# Reading a minibinder interface, one side chain at a time

A tryptophan, with its broad, flat indole ring, was the landmark of the site we are going to look at. It sat on a helix of our target, D-glycero-alpha-D-manno-heptose-1,7-bisphosphate 7-phosphatase from Dermacoccus, near a strand and the loop at the start of the chain.

The target sequence: MSPDPSGRTHTRLPHPEAGAPYDVVLLDRDGTLNALAPGYRTPDDFALLPGAVDAVARLSAAGCAIVVVTNQQGLATGRLTWAQLSAVNARLIAEVEAAGGRIDDVRLCPHAADTCACRKPAPGLLSALFDDNPHVARERSVMVGDAATDAAAAAAAGVRFVRCEPTIGLAGVVDSLLDDETGTIPSRW

The starting minibinder, 67 residues long: MTPKERLDQLLEKFFSSDDAVKDFTTEDLDELEELMKQFPDNPRLAAGANFGVRTFIDFARGEKAKQ

Structure prediction before any mutation:
Amino acid sequence: MSPDPSGRTHTRLPHPEAGAPYDVVLLDRDGTLNALAPGYRTPDDFALLPGAVDAVARLSAAGCAIVVVTNQQGLATGRLTWAQLSAVNARLIAEVEAAGGRIDDVRLCPHAADTCACRKPAPGLLSALFDDNPHVARERSVMVGDAATDAAAAAAAGVRFVRCEPTIGLAGVVDSLLDDETGTIPSRW
Amino acid sequence: MTPKERLDQLLEKFFSSDDAVKDFTTEDLDELEELMKQFPDNPRLAAGANFGVRTFIDFARGEKAKQ
Repeated sequence: MSPDPSGRTHTRLPHPEAGAPYDVVLLDRDGTLNALAPGYRTPDDFALLPGAVDAVARLSAAGCAIVVVTNQQGLATGRLTWAQLSAVNARLIAEVEAAGGRIDDVRLCPHAADTCACRKPAPGLLSALFDDNPHVARERSVMVGDAATDAAAAAAAGVRFVRCEPTIGLAGVVDSLLDDETGTIPSRW
Repeated sequence: MTPKERLDQLLEKFFSSDDAVKDFTTEDLDELEELMKQFPDNPRLAAGANFGVRTFIDFARGEKAKQ
């Protein structure tokens, strides 16, 4: 493997599996995988949404690579430590692995608002993922999130978007994604 | 100290720090990045912890470049 041109050491995604409906499913964390609450998620107040872990496991079983894409401005303001964030994400990943699933990468923006090109609604987190992984295709990928900023980031990156509404949840979105065997489901806000 | 022990030291520093950007020097960041490549199976890098450490390295380098 060639070194990452940006100097980063991110793990490369696996090559797409034959028959997988999507190369990459990109998932927002807050409001899609875990419950929203005021402030920044720390290990003590992190709560997974019902059905979210099993939904990720279903995508893994279908052969999709799974990438979490999250804004974490608390790191820049000091209200969240890197250790706390790492602990929250480790808990998420451990729960997914216990269910037989896999999260292949976590891409996060640690910057304060208006100081970077990566914080959603800007496309930088998504664009960097595809730049790092030329063997996966934007047009065979989909982003799922609960916020308008997720939809805007996906649109700017040329990636289809499906909204994860609270009443449907990630499980319901995954039902739709896996029923679309051609991977051609259109963007939905 | 061995390279494995140095990685353990840097990861302990990372996970115990209240302000990791301040606490890590540029040399620390360079060593951490290289040692993570050498010892990817370190238990403190399991369960996706490595993703946060990698993002930290990139962010901290950017912050130090502003100084």

Every structure and binding outcome here was predicted by computer, and none was measured.

At the start, the binder's third helix lay across the site, with Thr55, Phe56 and Phe59 against that tryptophan, target Trp82. Binder Phe14 joined them from the first helix.

## 1. Phe56Tyr

The first design added a hydroxyl to binder Phe56, which rested on target Trp82. Checked in silico, Phe56Tyr looked like a major downgrade. The variant could not be placed reliably, so we can only infer that the hydroxyl was hard to accommodate.

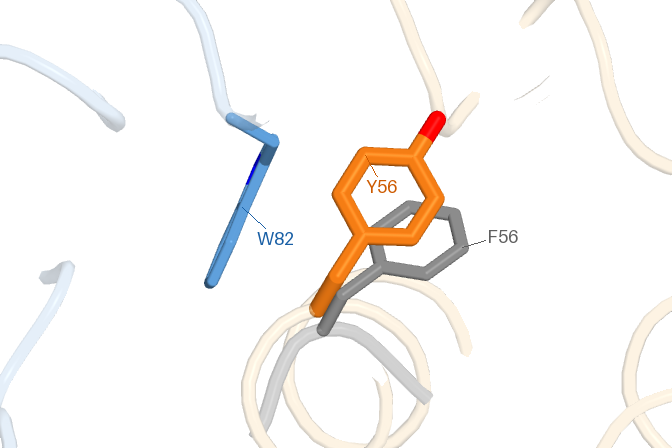
Phe56Tyr laid onto the earlier design's pose beside target Trp82, with the old side chain gray, the new one orange and the target blue. Dashes in these pictures mark polar contacts in a single prediction; the discussion ignores those that don't recur across predictions.

## 2. Phe59Ala

One turn along, Phe59Ala removed the binder ring that touched target Trp82, Pro110 and His111. The variant was predicted to perform on par with the running best, which stayed in place. Alanine kept only Trp82, while binder Asp58 gained hydrogen bonds to target Thr9 and His10, perhaps offsetting the loss.

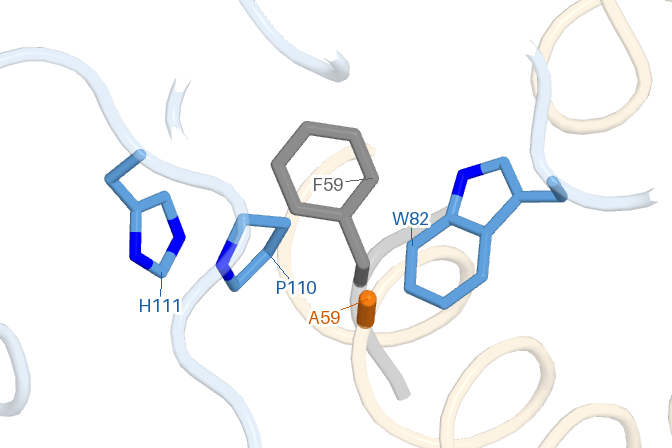
Phe59Ala with target Trp82, Pro110 and His111.

## 3. Gly62Glu

Binder Gly62, late in the third helix, had no lasting contact with the target. Swapped into the running best, Gly62Glu boosted predicted binding and was carried forward. The glutamate hydrogen-bonded to target His111, and binder Phe59 now reached target Ala76. The new bond probably helped, as may replacing a flexible glycine in a helix.

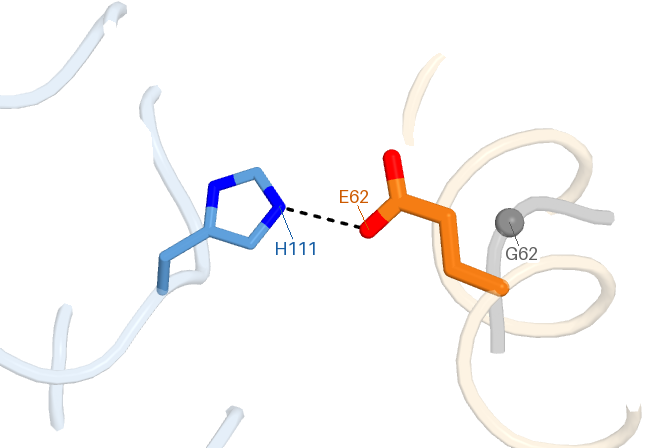
Gly62Glu with target His111.

## 4. Phe59Asp

This mutation put a charge where binder Phe59 met target Ala76, Trp82, Pro110 and His111. Phe59Asp was expected to make a far looser binder than the running best. No dependable arrangement emerged, plausibly because a carboxylate pays dearly for leaving water to sit on a largely nonpolar patch.

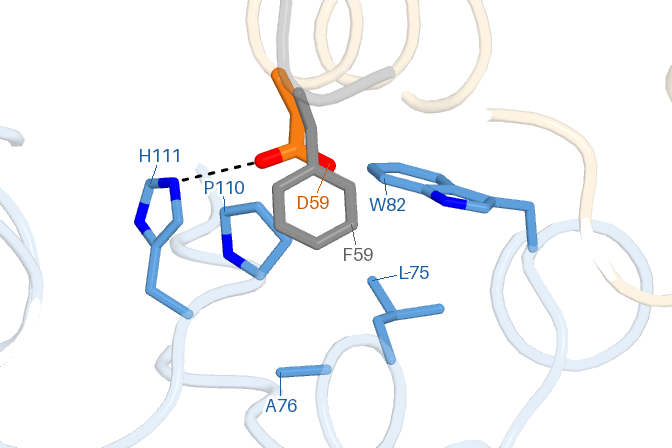
Phe59Asp with target Leu75, Ala76, Trp82, Pro110 and His111.

## 5. Phe59Trp

What about a larger ring on that same patch? For Phe59Trp versus the running best, the computed advantage went heavily to the running best. Tryptophan touched the same target residues, although binder Met36 left target Thr9. The contacts explain little here; the indole may simply have been too bulky.

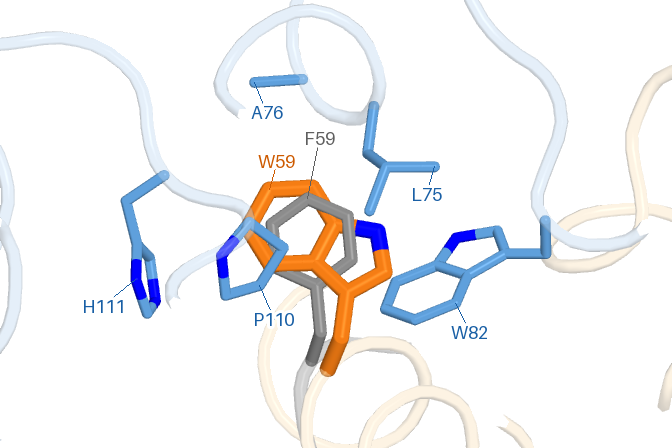
Phe59Trp with target Leu75, Ala76, Trp82, Pro110 and His111.

## 6. Phe56Leu

Back at binder position 56, Phe56Leu exchanged the ring on target Trp82 for a branched aliphatic chain. In silico, it looked like a steep downgrade. Leucine still touched Trp82, and binder Met36 again lost target Thr9. Together with the tyrosine result, this suggested a need for a flat ring with no polar tip.

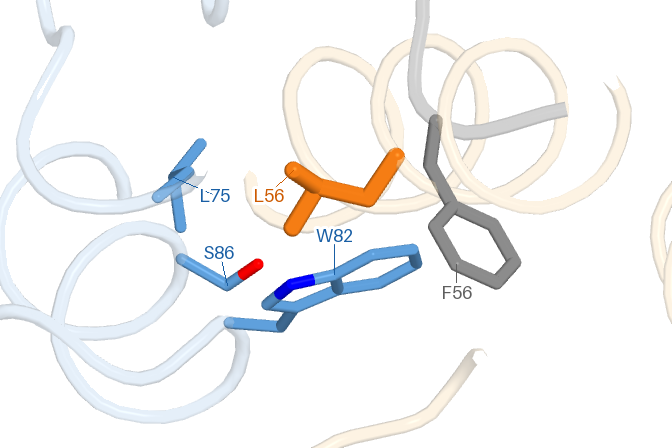
Phe56Leu with target Leu75, Trp82 and Ser86.

## 7. Thr55Tyr

Binder Thr55 sat mid-helix against target Trp82, Leu108 and Pro110. The Thr55Tyr variant was predicted to perform far worse than the running best. Tyrosine kept Trp82 and Leu108 but traded Pro110 for target Arg8 and Arg107, while binder Met36 and Lys37 lost contacts with the target's N-terminal loop. The large ring likely disturbed the surrounding fit.

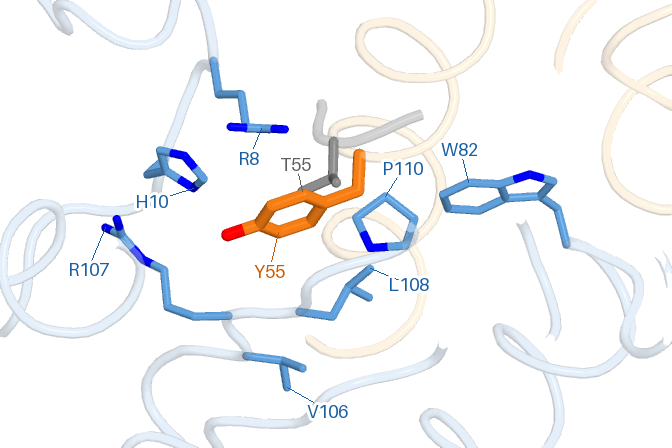
Thr55Tyr with target residues including Arg8, Trp82, Arg107, Leu108 and Pro110.

## 8. Phe51Ser

Early in the third helix, binder Phe51 lay against target Ile93, Asp104, Asp105 and Val106. Introduced into the running best, Phe51Ser greatly strengthened modelled binding and was kept.

Serine hydrogen-bonded to target Asp105, and the binder shifted, bringing its Pro40 onto target His10 and its Ala47 onto target Ile93, while its Arg54 left His10. A small hydrogen-bond donor probably suited this acidic stretch better than a bulky ring, and left the binder room to settle.

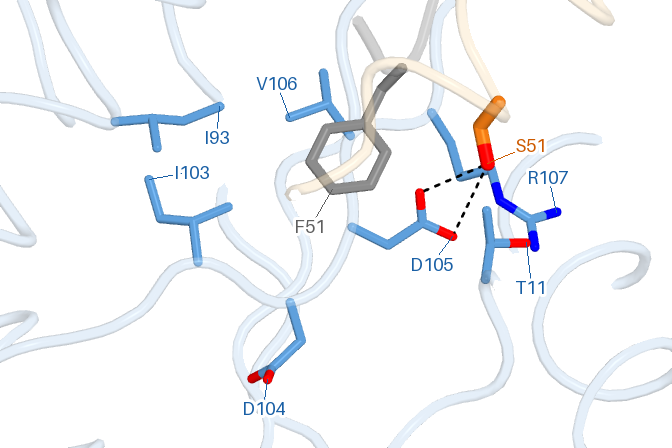
Phe51Ser with target residues including Ile93, Asp104, Asp105 and Val106.

## 9. Phe14Asn

Now to the first helix, where binder Phe14 leaned on target Trp82. Phe14Asn was expected to give a much looser binder than the running best. Asparagine only grazed target Trp82, Ala83 and Ser86, so the short, polar amide presumably could not replace the ring's cover of the indole.

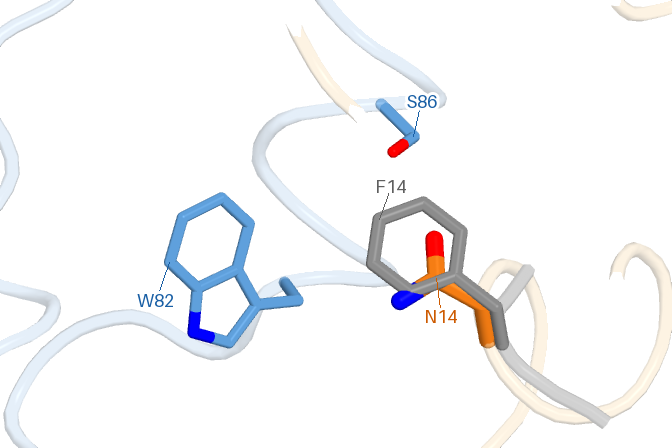
Phe14Asn with target Trp82 and Ser86.

## 10. Pro40Val/Thr55Asn

This design changed binder Pro40, a loop residue touching target His10, along with binder Thr55, on target Trp82, Leu108 and Pro110. Against Pro40Val/Thr55Asn, the running best held a large predicted advantage. Valine found no stable partner, and asparagine lost Pro110, as tyrosine had. Either mutation, or both, could have been responsible.

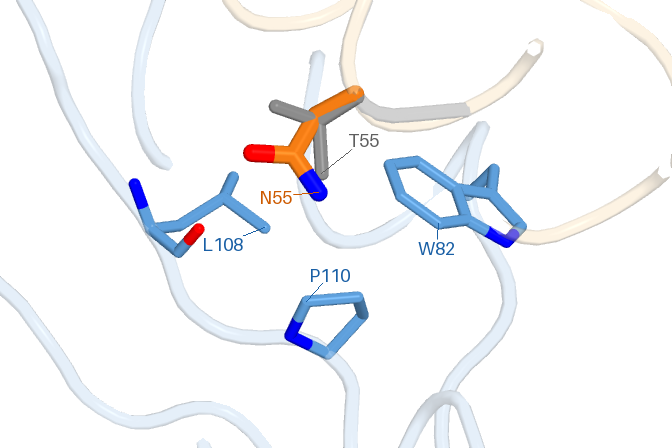
Thr55Asn with target Trp82, Leu108 and Pro110.

## 11. Lys37Leu

In the second helix, binder Lys37 touched target Gly7. Checked computationally, Lys37Leu looked like a wash and was not kept. Leucine spread over target Gly7, Arg8 and Thr9, but binder Pro40 lost target His10, so the effects may have cancelled.

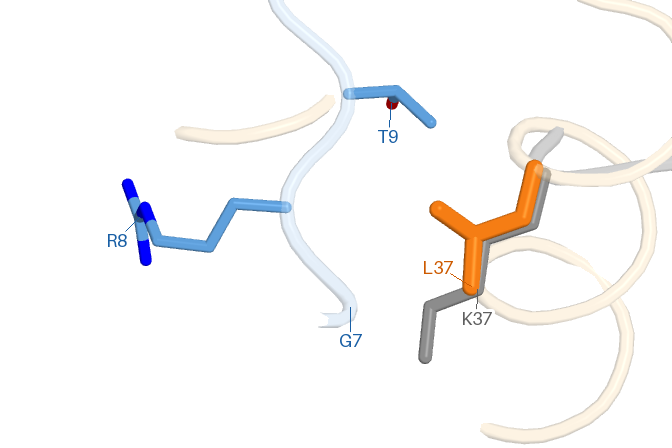
Lys37Leu with target Gly7, Arg8 and Thr9.

## 12. Asp18Met

Binder Asp18, in the loop after the first helix, only brushed target Thr81. The Asp18Met variant performed worse than the running best in the prediction. Methionine made equally little contact, while contacts with the target's N-terminal loop were reshuffled. Nothing at position 18 itself explained the drop.

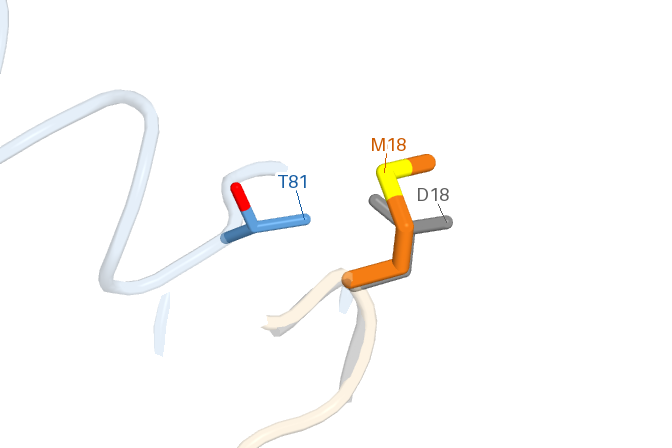
Asp18Met with target Thr81.

## 13. Phe15Leu/Gly52Tyr

Binder Phe15, in the first helix, rested on target Ser86, while binder Gly52, in the third, scarcely reached target Trp82, Val106 and Leu108. Swapped in together, Phe15Leu/Gly52Tyr improved predicted binding and gave the new running best.

Leucine only skimmed target Ala83 and Ser86, but tyrosine bridged from Leu85, Ser86 and Asn89 on the target's helix to Val106 and Leu108 on its strand. Binder Ala46 also settled on target Ala90 and Ile93. Filling that gap is a tempting explanation, although neither mutation was tested alone.

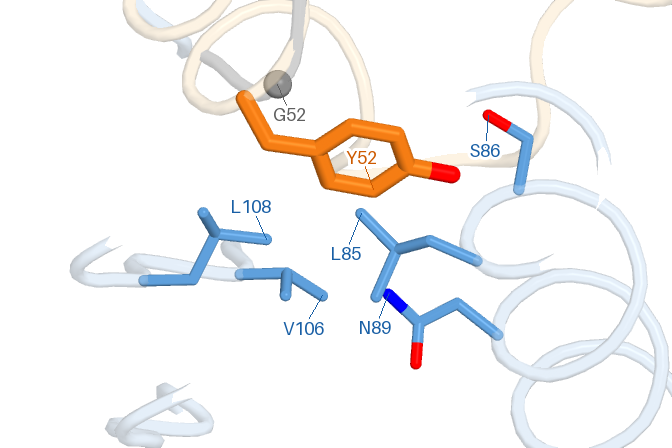
Gly52Tyr with target Leu85, Ser86, Asn89, Val106 and Leu108.

## 14. Glu33Asp

Glu33Asp shortened an acidic side chain in the binder's second helix that just grazed target Thr9. The result was predicted to be neither tighter nor looser than the running best, so glutamate stayed. Aspartate kept the charge and the glancing contact, which probably accounts for the tie.

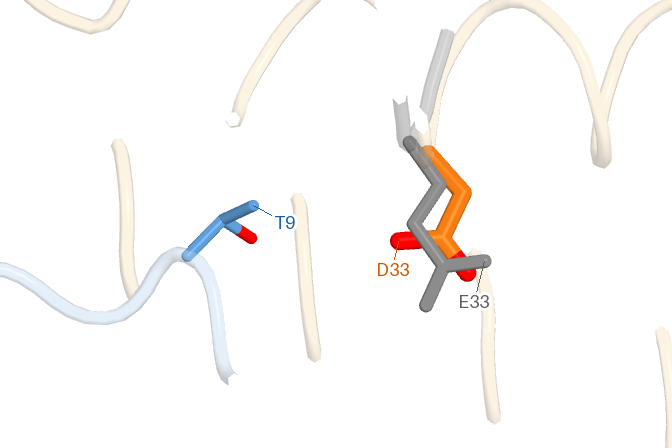
Glu33Asp with target Thr9.

## 15. Lys37Leu

Lys37Leu returned, with the binder's lysine now touching target Gly7 and Thr9. Versus the running best, the computed result was a tie, and lysine remained. Leucine added target Arg8, while binder Ser51 lost target Arg107. Extra nonpolar contact with this loop apparently bought little.

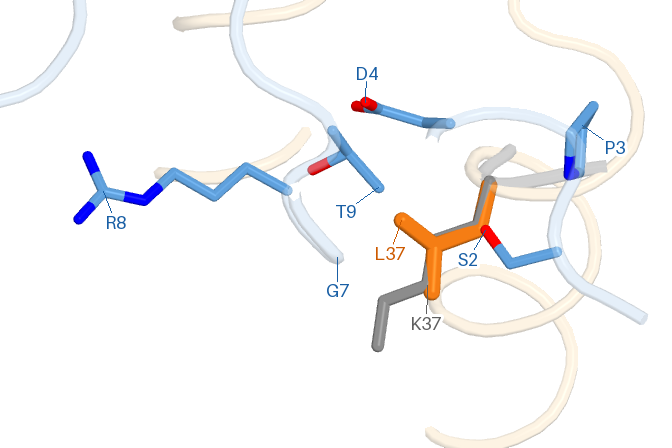
Lys37Leu with target residues including Gly7, Arg8 and Thr9.

## 16. Gly48Ser

In the loop before the third helix, binder Gly48 made a backbone-to-backbone hydrogen bond with target Val106. In silico, Gly48Ser looked like a downgrade. Serine lay against target Asp105 without that bond, and binder Ala46 came off target Ala90 and Ile93. Glycine probably allowed a close approach that a side chain hindered.

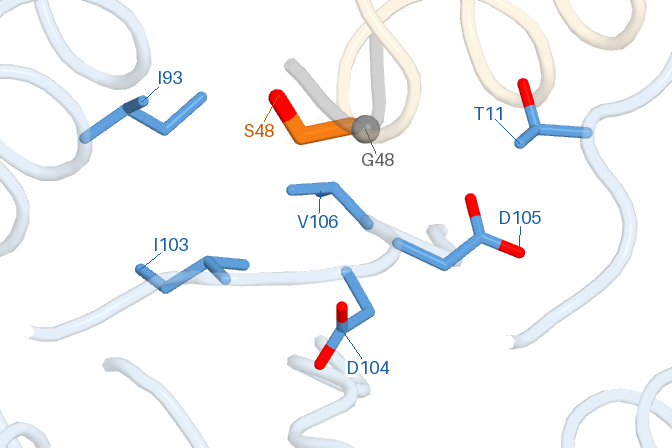
Gly48Ser with target residues including Ile93, Asp105 and Val106.

## 17. Arg54Tyr

Binder Arg54 reached from the third helix to target Thr9. The Arg54Tyr variant was predicted to perform about as well as the running best and was not adopted. Tyrosine touched target Arg8, Thr9 and His10 and hydrogen-bonded to Thr9, while binder Glu33 formed a salt bridge with Arg8. Binder Ser51, however, lost its bond to the backbone of target Thr11, possibly offsetting those gains.

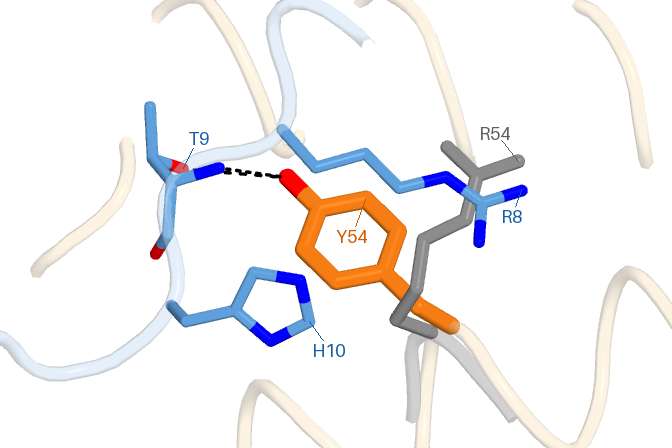
Arg54Tyr with target Arg8, Thr9 and His10.

## 18. Asn50Ala/Ser51Thr

Near the start of the third helix, binder Asn50 touched target His10, while binder Ser51 lay against target Arg107 and hydrogen-bonded to target Asp105 and the Thr11 backbone. Placed in the running best, Asn50Ala/Ser51Thr impaired modelled binding.

Both positions kept their partners, and threonine even added a bond to Thr11. Yet binder Gly48 lost its backbone bond to target Val106, and binder Ala46 left target Ala90 and Ile93. That disturbed loop may explain the result, though we cannot assign it to either mutation.

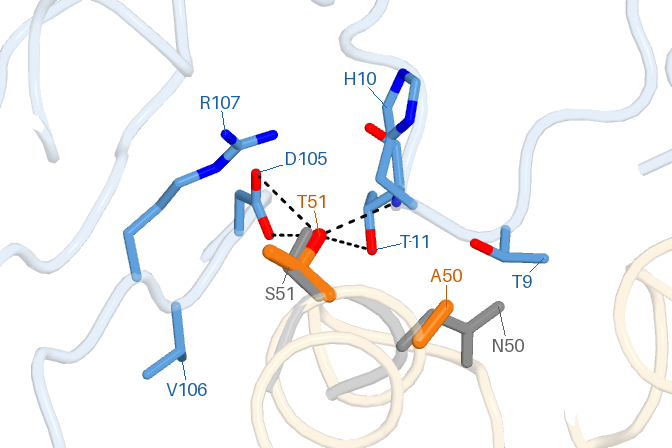
Asn50Ala/Ser51Thr with target residues including His10, Thr11, Asp105 and Arg107.

## What this target wants from a binder

The best design overall was design 13, carrying Phe15Leu/Phe51Ser/Gly52Tyr/Gly62Glu. It was predicted to bind far better than the start, with a confidently modelled interface.

Its sequence: MTPKERLDQLLEKFLSSDDAVKDFTTEDLDELEELMKQFPDNPRLAAGANSYVRTFIDFAREEKAKQ

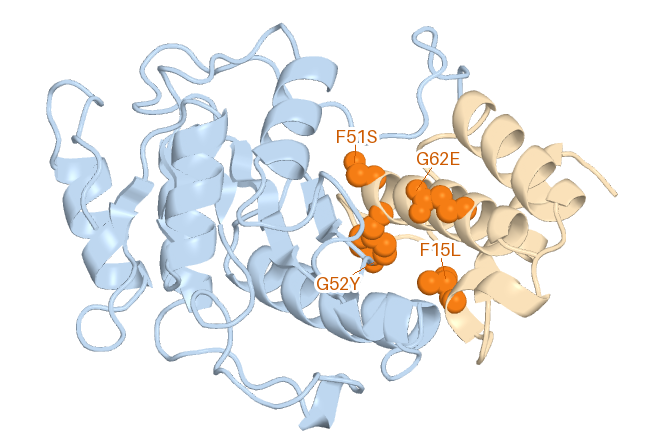
The whole final complex, with the target pale blue, the binder pale orange and the side chains that differ from the start as orange spheres.

So what should you take away? Around target Trp82, the predictions favored phenylalanine at binder positions 14 and 56, with a compact threonine at 55 against target Pro110. Binder position 59 suited a nonpolar side chain no larger than phenylalanine, with alanine tying in the starting design.

Along the target's strand, they favored glycine at binder position 48 for the backbone bond to Val106, and serine at 51 for the bond to Asp105. They also favored tyrosine at 52 between the target's helix and strand, tested only alongside leucine at 15, and glutamate at 62 within reach of target His111.

The predictions argued against aspartate or tryptophan at binder position 59, tyrosine or leucine at 56, asparagine at 14, methionine at 18, and large rings at 51 or 55. Extra contacts from binder positions 37 and 54 to the target's N-terminal loop brought no clear predicted gain, so a side chain that touched more did not necessarily make a better design.